Side-chain replacements in a minibinder against a plasmid stabilization protein

The target is a plasmid stabilization system protein from Campylobacterales, or possibly one domain of it: MYKIILHKKVIKFINSRNPKDKQKIKEKFELLQNNPYPSNYNIDVKKMRNANGFRLRISDYRFLYDVVEDELIIYMENGDNRGDIY

The starting design is a 94-residue minibinder: DFDDDLWTWRQYYDYYEYLLRQLEGASPDQLDRIIREVRESIEDIEEYIEGLERRLRRAPPEERRKIRRLIRLFRRLLRLFERLLREAERRRRQ

This is the structural model for those sequences.
């Protein structure tokens, strides 16, 4: 099981969401901890082209993260509600 | 609510532990990044505590104990980040 480390700006982003969305995000993060890769069919994850980065989509939210496999860490540095990662 | 605030506290604590581990073997550039991140986190935690203090002043009596407990937890967390800042700054000057 991986540990999710949230950058402070992601913490603030989540805290500014409504209660239903906060709960949904937390539940999806628990599923992410079991398997942070696209093989996890319980969540919407895709690998990004640049380096070891991945994108988790939850409703209109997206979260960008890296996996540090030898430490079993999911480092999540970005989140927003644009539905697009350009 | 109380569970959301505890969740927030846990996330900042995990971030603190992550940054603490990054100190080991950090280059000057990595130390500069850690210092910036810790300073920003201190500001964010201070603002969070101020928000809790405002809630405490408006809270009905039955909620005040929980809010005081949160303030104590976040103040302890703030002191951890402050110690981390001092250590990162000390290493940067070496």
């Amino acid at each position: 099981m991986y540990k999710i480390i949230l950058h402070k700006k992601v913490i603030k982003f989540i805290n500014s969401r409504n209660p239903k969305d906060k709960q949904k995000i937390k539940e999806k993060f628990e599923l992410l901890q079991n398997n942070p890769y696209p093989s996890n069919y319980n969540i919407d994850v895709k690998k990004m082209r640049n380096a070891n980065g991945f994108r988790l989509r939850i409703s209109d939210y997206r979260f960008l993260y890296d996996v540090v496999e030898d430490e079993l860490i999911i480092y999540m540095e970005n989140g927003d509600n644009r539905g697009d990662i350009y | 609510d109380f569970d959301d605030d505890l969740w927030t506290w846990r996330q900042y604590y995990d971030y603190y532990e992550y940054l603490l581990r990054q100190l080991e073997g950090a280059s000057p550039d990595q130390l500069d990044r850690i210092i910036r991140e810790v300073r920003e986190s201190i500001e964010d935690i201070e603002e969070y505590i101020e928000g809790l203090e405002r809630r405490l002043r408006r809270a009905p009596p039955e909620e005040r104990r929980k809010i005081r407990r949160l303030i104590r937890l976040f103040r302890r967390l703030l002191r951890l980040f402050e110690r981390l800042l001092r250590e990162a700054e000390r290493r940067r000057r070496q």

The site spans the target's strand residues K3, I5, L6 and Y75, its loop residue H7, and a helical surface where I11 and I14 lie among lysines. The binder's first helix runs across this site, while acidic residues on its second helix face target H7, K8 and K12. Nothing here was measured: both the structures and the outcomes are predictions. Each trial makes replacements in the template, the best binder so far, and is compared with it.

Trial 1 combines D4I, Y15R and Y18L, all in the first helix, and predicted affinity falls sharply. Isoleucine packs against target K22 and K26 but cannot form the aspartate's salt bridges. Both tyrosines give way to side chains that only graze the target, and binder E37 loses target H7 and K8. The missing rings are a plausible cause, though the effects cannot be separated.

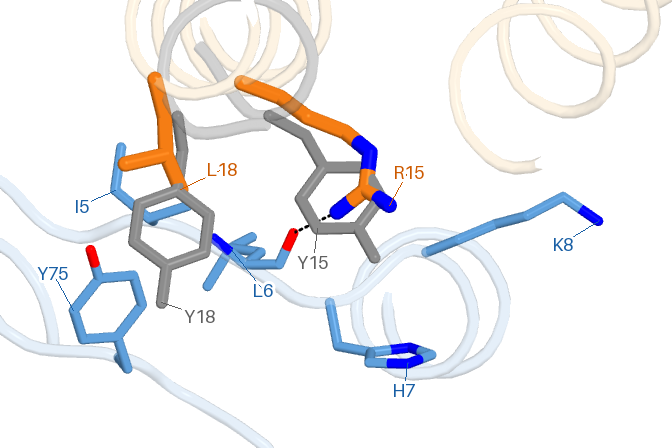
Y15R and Y18L near target I5, H7, K8 and Y75, with old side chains gray, new ones orange and target residues blue. Dashes in these pictures mark polar contacts in a single prediction; a bond that most other predictions lack is treated as absent in the text.

Trial 2 makes Y18F, R21L and E40G, leaving predicted affinity about level. Phenylalanine still rests on target I5 and Y75, suggesting that the hydroxyl is dispensable. Leucine gives up only a marginal contact, while glycine removes a salt bridge to target K8 at no evident net cost. The template stays.

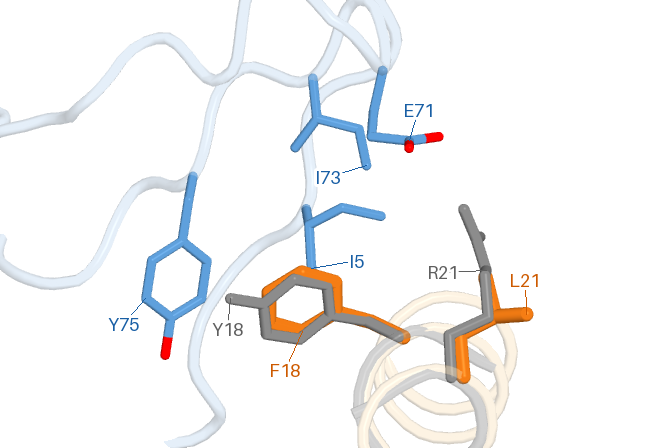
Y18F and R21L with target I5, E71, I73 and Y75.

With Q11I, E40K and S41E, trial 3 comes out far behind in the prediction. The complex cannot be modelled reliably, so the new contacts are unknown. Binder Q11 had lain against target L6 and I11, and binder S41 had brushed target K8. Turning that lysine's partner, binder E40, positive may introduce repulsion.

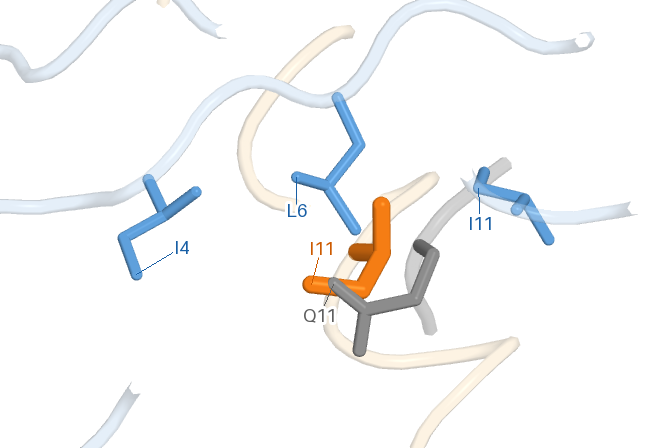
Q11I beside target I4, L6 and I11.

In trial 4, W7Y, Q11L and D14E are together expected to hurt. The tryptophan covers target L6, I14 and K26, whereas the smaller tyrosine reaches only K26, and binder D4 loses its salt bridges. Leucine and glutamate preserve their predecessors' contacts, so the lost hydrophobic coverage is the likelier explanation.

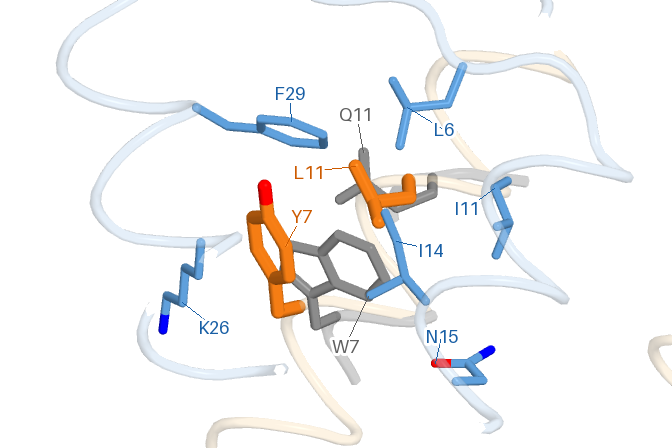
W7Y and Q11L among target L6, I11, I14 and K26.

Trial 5 introduces Y15D, Y18F and Y48A, and predicted affinity is much lower. Aspartate leaves target H7 and K8, on which the tyrosine packed, and binder E37 loses them too. Phenylalanine keeps its contacts and adds target I73, while Y48 of the binder's second helix had hardly reached target N15. Suspicion therefore falls on position 15.

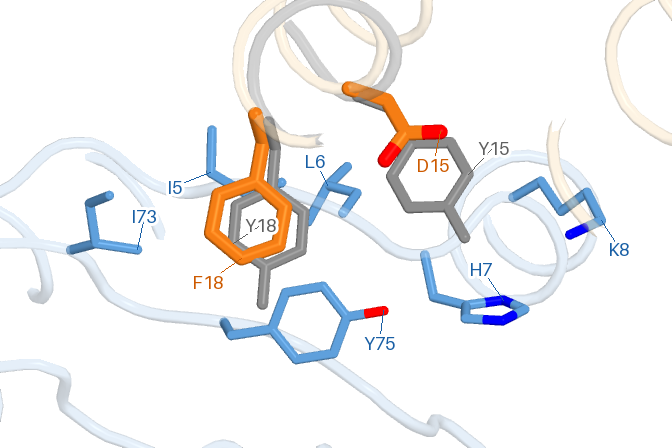
Y18F and Y15D near target I5, H7, K8 and Y75.

For W7V, Y12W and D14V in trial 6, predicted affinity drops steeply. Valine at 7 has no lasting contact with the target, and valine at 14 packs on target K3 and I5 without the salt bridge to K3. Binder D4 also loses target K26. The new tryptophan reaches target K8 as well as I11, apparently too little to compensate.

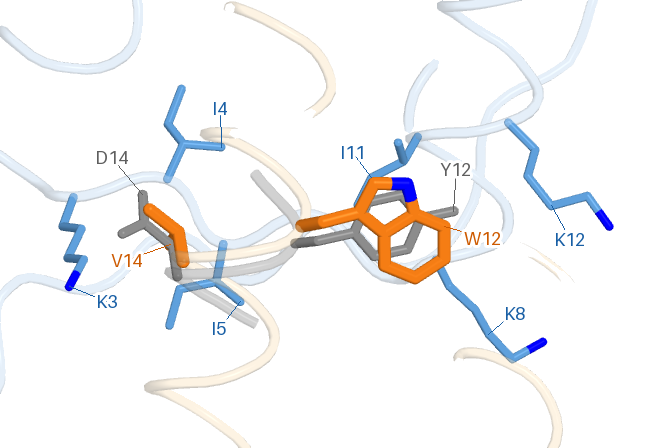
D14V and Y12W with target K3, I5, K8 and I11.

Trial 7 brings Y15F, R21K and Q22R, and predicted affinity rises. Phenylalanine keeps a ring against target H7. Binder positions 21 and 22, previously at or beyond the edge of the interface, both form salt bridges to target E71. These new charge pairs may explain the gain, although no replacement is isolated. All three enter the template.

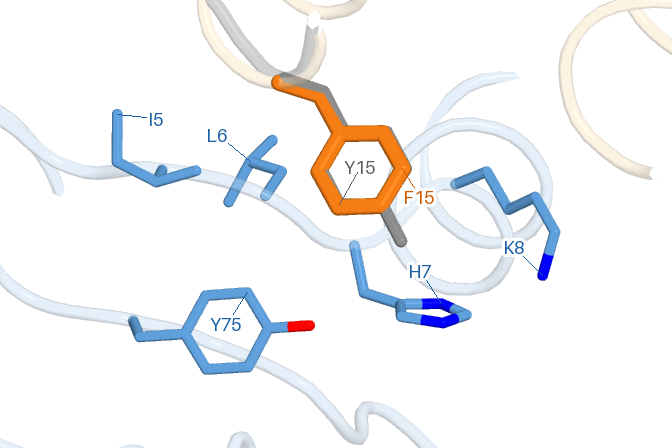
Y15F beside target H7, K8 and Y75.

Y18F, E40K and D44E make up trial 8, which comes out well behind in the prediction. Phenylalanine holds target I5 and Y75, and glutamate retains the salt bridge to target K12. Lysine at 40, however, now lies against target K8. Since glycine was tolerated there in trial 2, like-charge repulsion is a better explanation than the missing salt bridge alone.

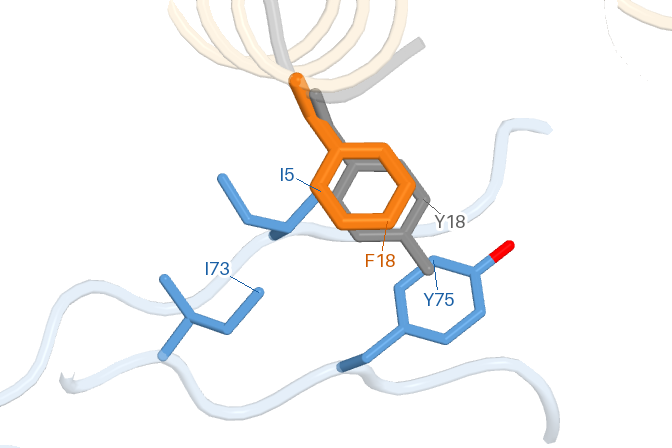
Y18F against target I5, I73 and Y75.

Trial 9, with D3E, Q11A and E37D, comes out ahead in the prediction. Binder position 3 has no stable target contact either way, and alanine still touches target I11 while giving up L6. The shorter acid at 37 keeps its hydrogen bond to target H7 and no longer sits close to target E77, which may relieve repulsion. Binder D44 also gains a salt bridge to target K8. The template takes all three replacements.

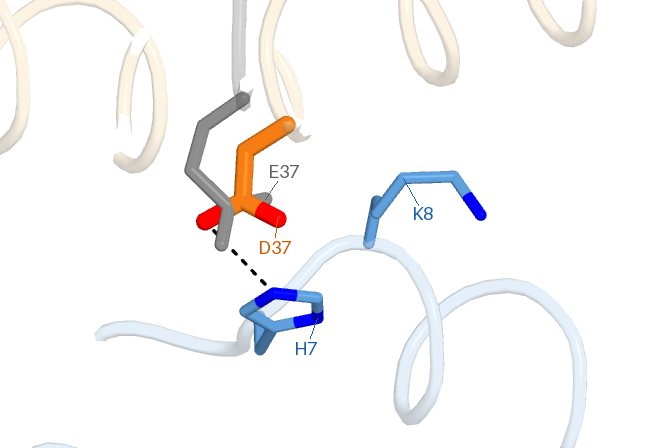
E37D next to target H7 and K8.

Trial 10 tests D4E, Y12F and E47T, and predicted affinity is essentially unchanged. Glutamate pairs with target K22 but not K26, phenylalanine packs on target I11 as tyrosine did, and threonine drops a faint contact with target K12. These conservative changes seem tolerated but are not carried forward.

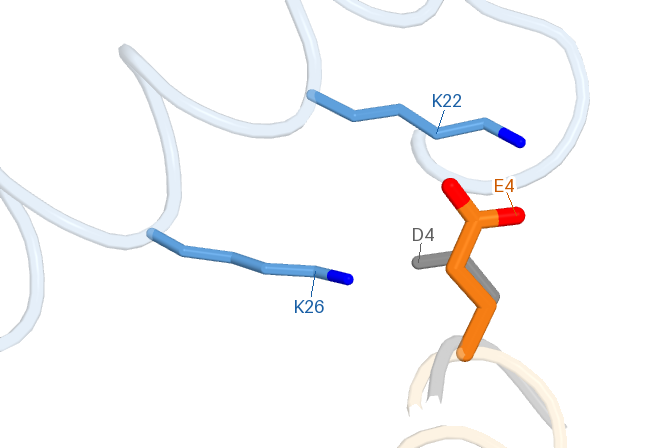
D4E near target K22 and K26.

The replacements of trial 11, D14I, F15Q and S41Y, are expected to hurt badly. Glutamine and tyrosine form hydrogen bonds to the target backbone at L6 and K8, respectively. But the ring that packs on target H7, K8 and Y75 in the template is gone, as are the salt bridges from binder positions 14 and 40 and the hold of binder D37 on target H7. The new hydrogen bonds appear to be a poor exchange.

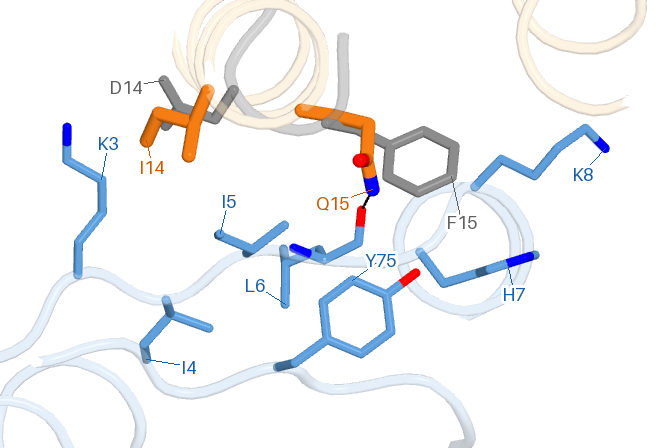
F15Q and D14I along target K3, I5, L6 and H7.

Trial 12 puts leucines into the second helix with S41L, E47L and Y48L, and predicted affinity is lower. The old side chains only skim the target, and the leucines make no persistent contact, so local packing explains little. The cost may be indirect: binder D37 trades target H7 for K8, and binder E17 loses its salt bridge to target K3.

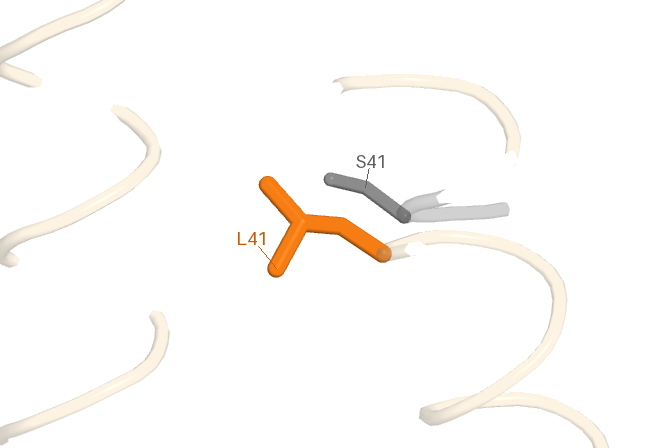
S41L, with the old binder laid onto the new pose and no target residue close enough to draw.

In trial 13, D4W, E17Y and D37Q come out behind in the prediction. Tryptophan packs on target I14, K22 and K26, tyrosine makes no consistent contact, and glutamine keeps the hydrogen bond to target H7 without the packing. Removing these acids sacrifices salt bridges to target K3, K22 and K26, which added bulk seemingly cannot replace.

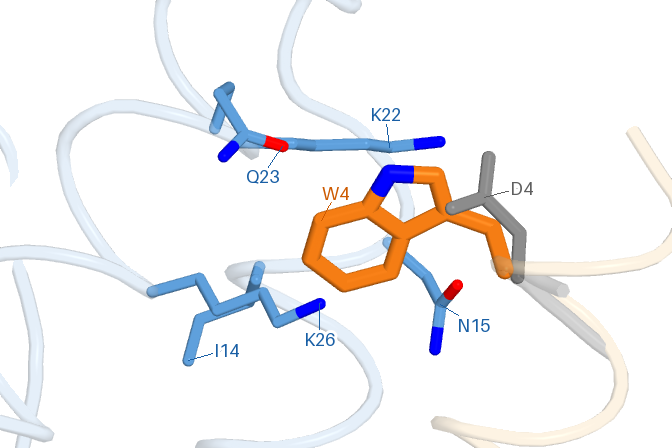
D4W against target I14, K22 and K26.

Trial 14 applies A11G, D14P and E40K, and predicted affinity falls a long way. No trustworthy binding arrangement emerges. Glycine and proline both tend to destabilize a helix, and here they sit in the middle of the main binding helix. The acids that paired with target K3 and K8 are also gone.

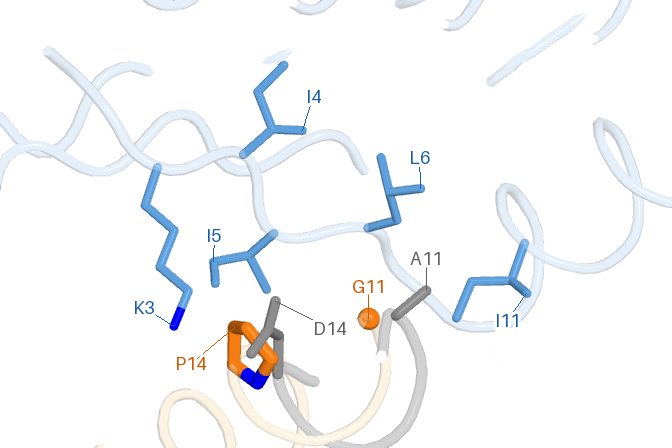
D14P and A11G laid onto the earlier design's pose, near target K3, L6 and I11.

With D4G, K21F and D37L in trial 15, predicted affinity declines. Glycine scarcely reaches target K26, phenylalanine touches target E71 without balancing its charge, and binder R22 loses E71 as well. Leucine packs on target K8 and abandons H7. Polar contacts disappear in three regions, and any of these losses could contribute.

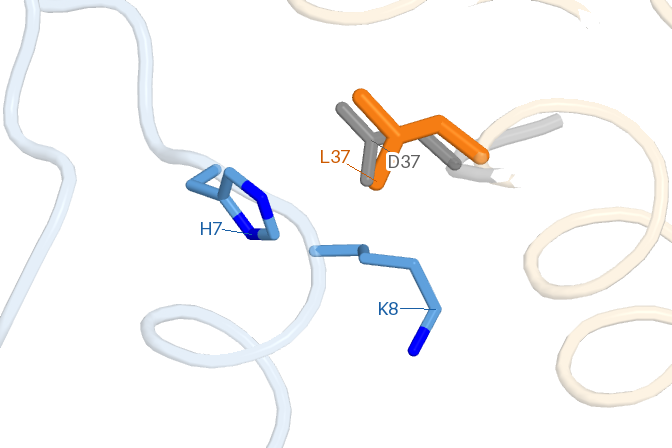
D37L beside target H7 and K8.

Trial 16 uses T8H, D14E and K21Y, and finishes far behind in the prediction. Histidine extends the threonine's hydrogen bonding to target N15 and adds packing on N15 and K22. However, glutamate fails to pair with target K3, and a hydrogen bond from tyrosine replaces the salt bridges from binder K21 and R22 to target E71. The lost charge pairs probably outweigh the extra contact.

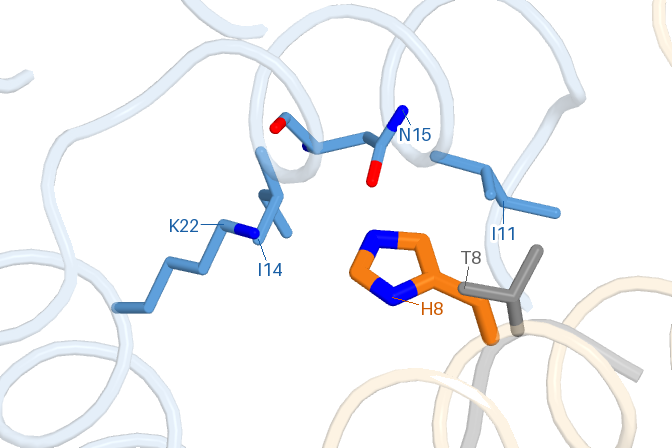
T8H near target N15 and K22.

Y12R, F15L and R22K, in trial 17, give a much lower predicted affinity. Arginine only grazes target I11, leucine keeps target H7 and K8 but misses Y75, and lysine still pairs with target E71. The binder shifts, pulling its D4 off target K22 and K26 and its W7 off target L6. The two rings may help to seat the helix.

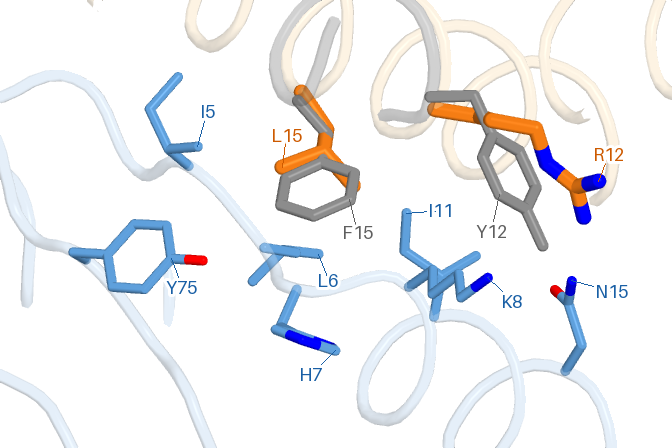
F15L and Y12R with target H7, K8, I11 and Y75.

Trial 18 makes Y12D, D14N and F15H, which are expected to hurt severely. The model finds no dependable placement for the binder, so the cause is uncertain. Two hydrophobic rings facing target I11, H7 and Y75 become polar side chains, and the charge opposite target K3 is neutralized.

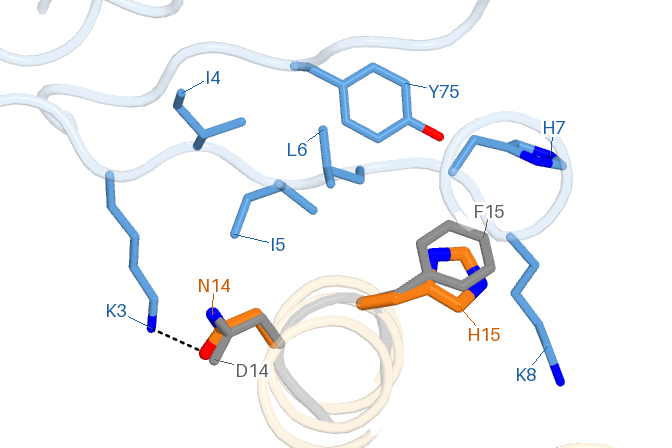
F15H and D14N near target K3, H7, K8 and Y75.

The best design is the template from trial 9, carrying D3E, Q11A, Y15F, R21K, Q22R and E37D. Its interface is confidently modelled, and its predicted affinity is far higher than that of the starting design: DFEDDLWTWRAYYDFYEYLLKRLEGASPDQLDRIIRDVRESIEDIEEYIEGLERRLRRAPPEERRKIRRLIRLFRRLLRLFERLLREAERRRRQ

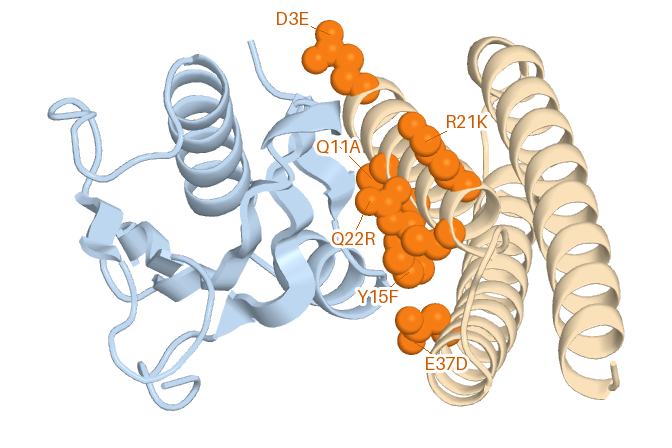
The whole final complex, with the target pale blue, the binder pale orange and side chains that differ from the start as orange spheres.

Because replacements came in groups, the preferences at single positions remain inferences. The predictions favor an aromatic core on the binder's first helix: tryptophan at 7 over target L6, I14 and K26, phenylalanine or tyrosine at 15 over target H7, and either ring at 12 and 18, against target I11 and the I5 and Y75 pair, respectively. Alanine suffices at 11, and threonine at 8 supplies a hydrogen bond to target N15.

Around that core, the predictions favor matched charges. Acids suit binder position 4, opposite target K22 and K26, positions 14 (preferably aspartate) and 17, opposite target K3, and positions 40 and 44, opposite target K8 and K12, though the acid at 40 seems dispensable. Aspartate at 37 holds target H7, and positive side chains at 21 and 22 meet target E71. The changes to avoid, on this computed evidence, are shrinking the core rings or making them polar, placing lysine at 40, putting helix breakers in the first helix, and trading salt bridges for hydrophobic bulk.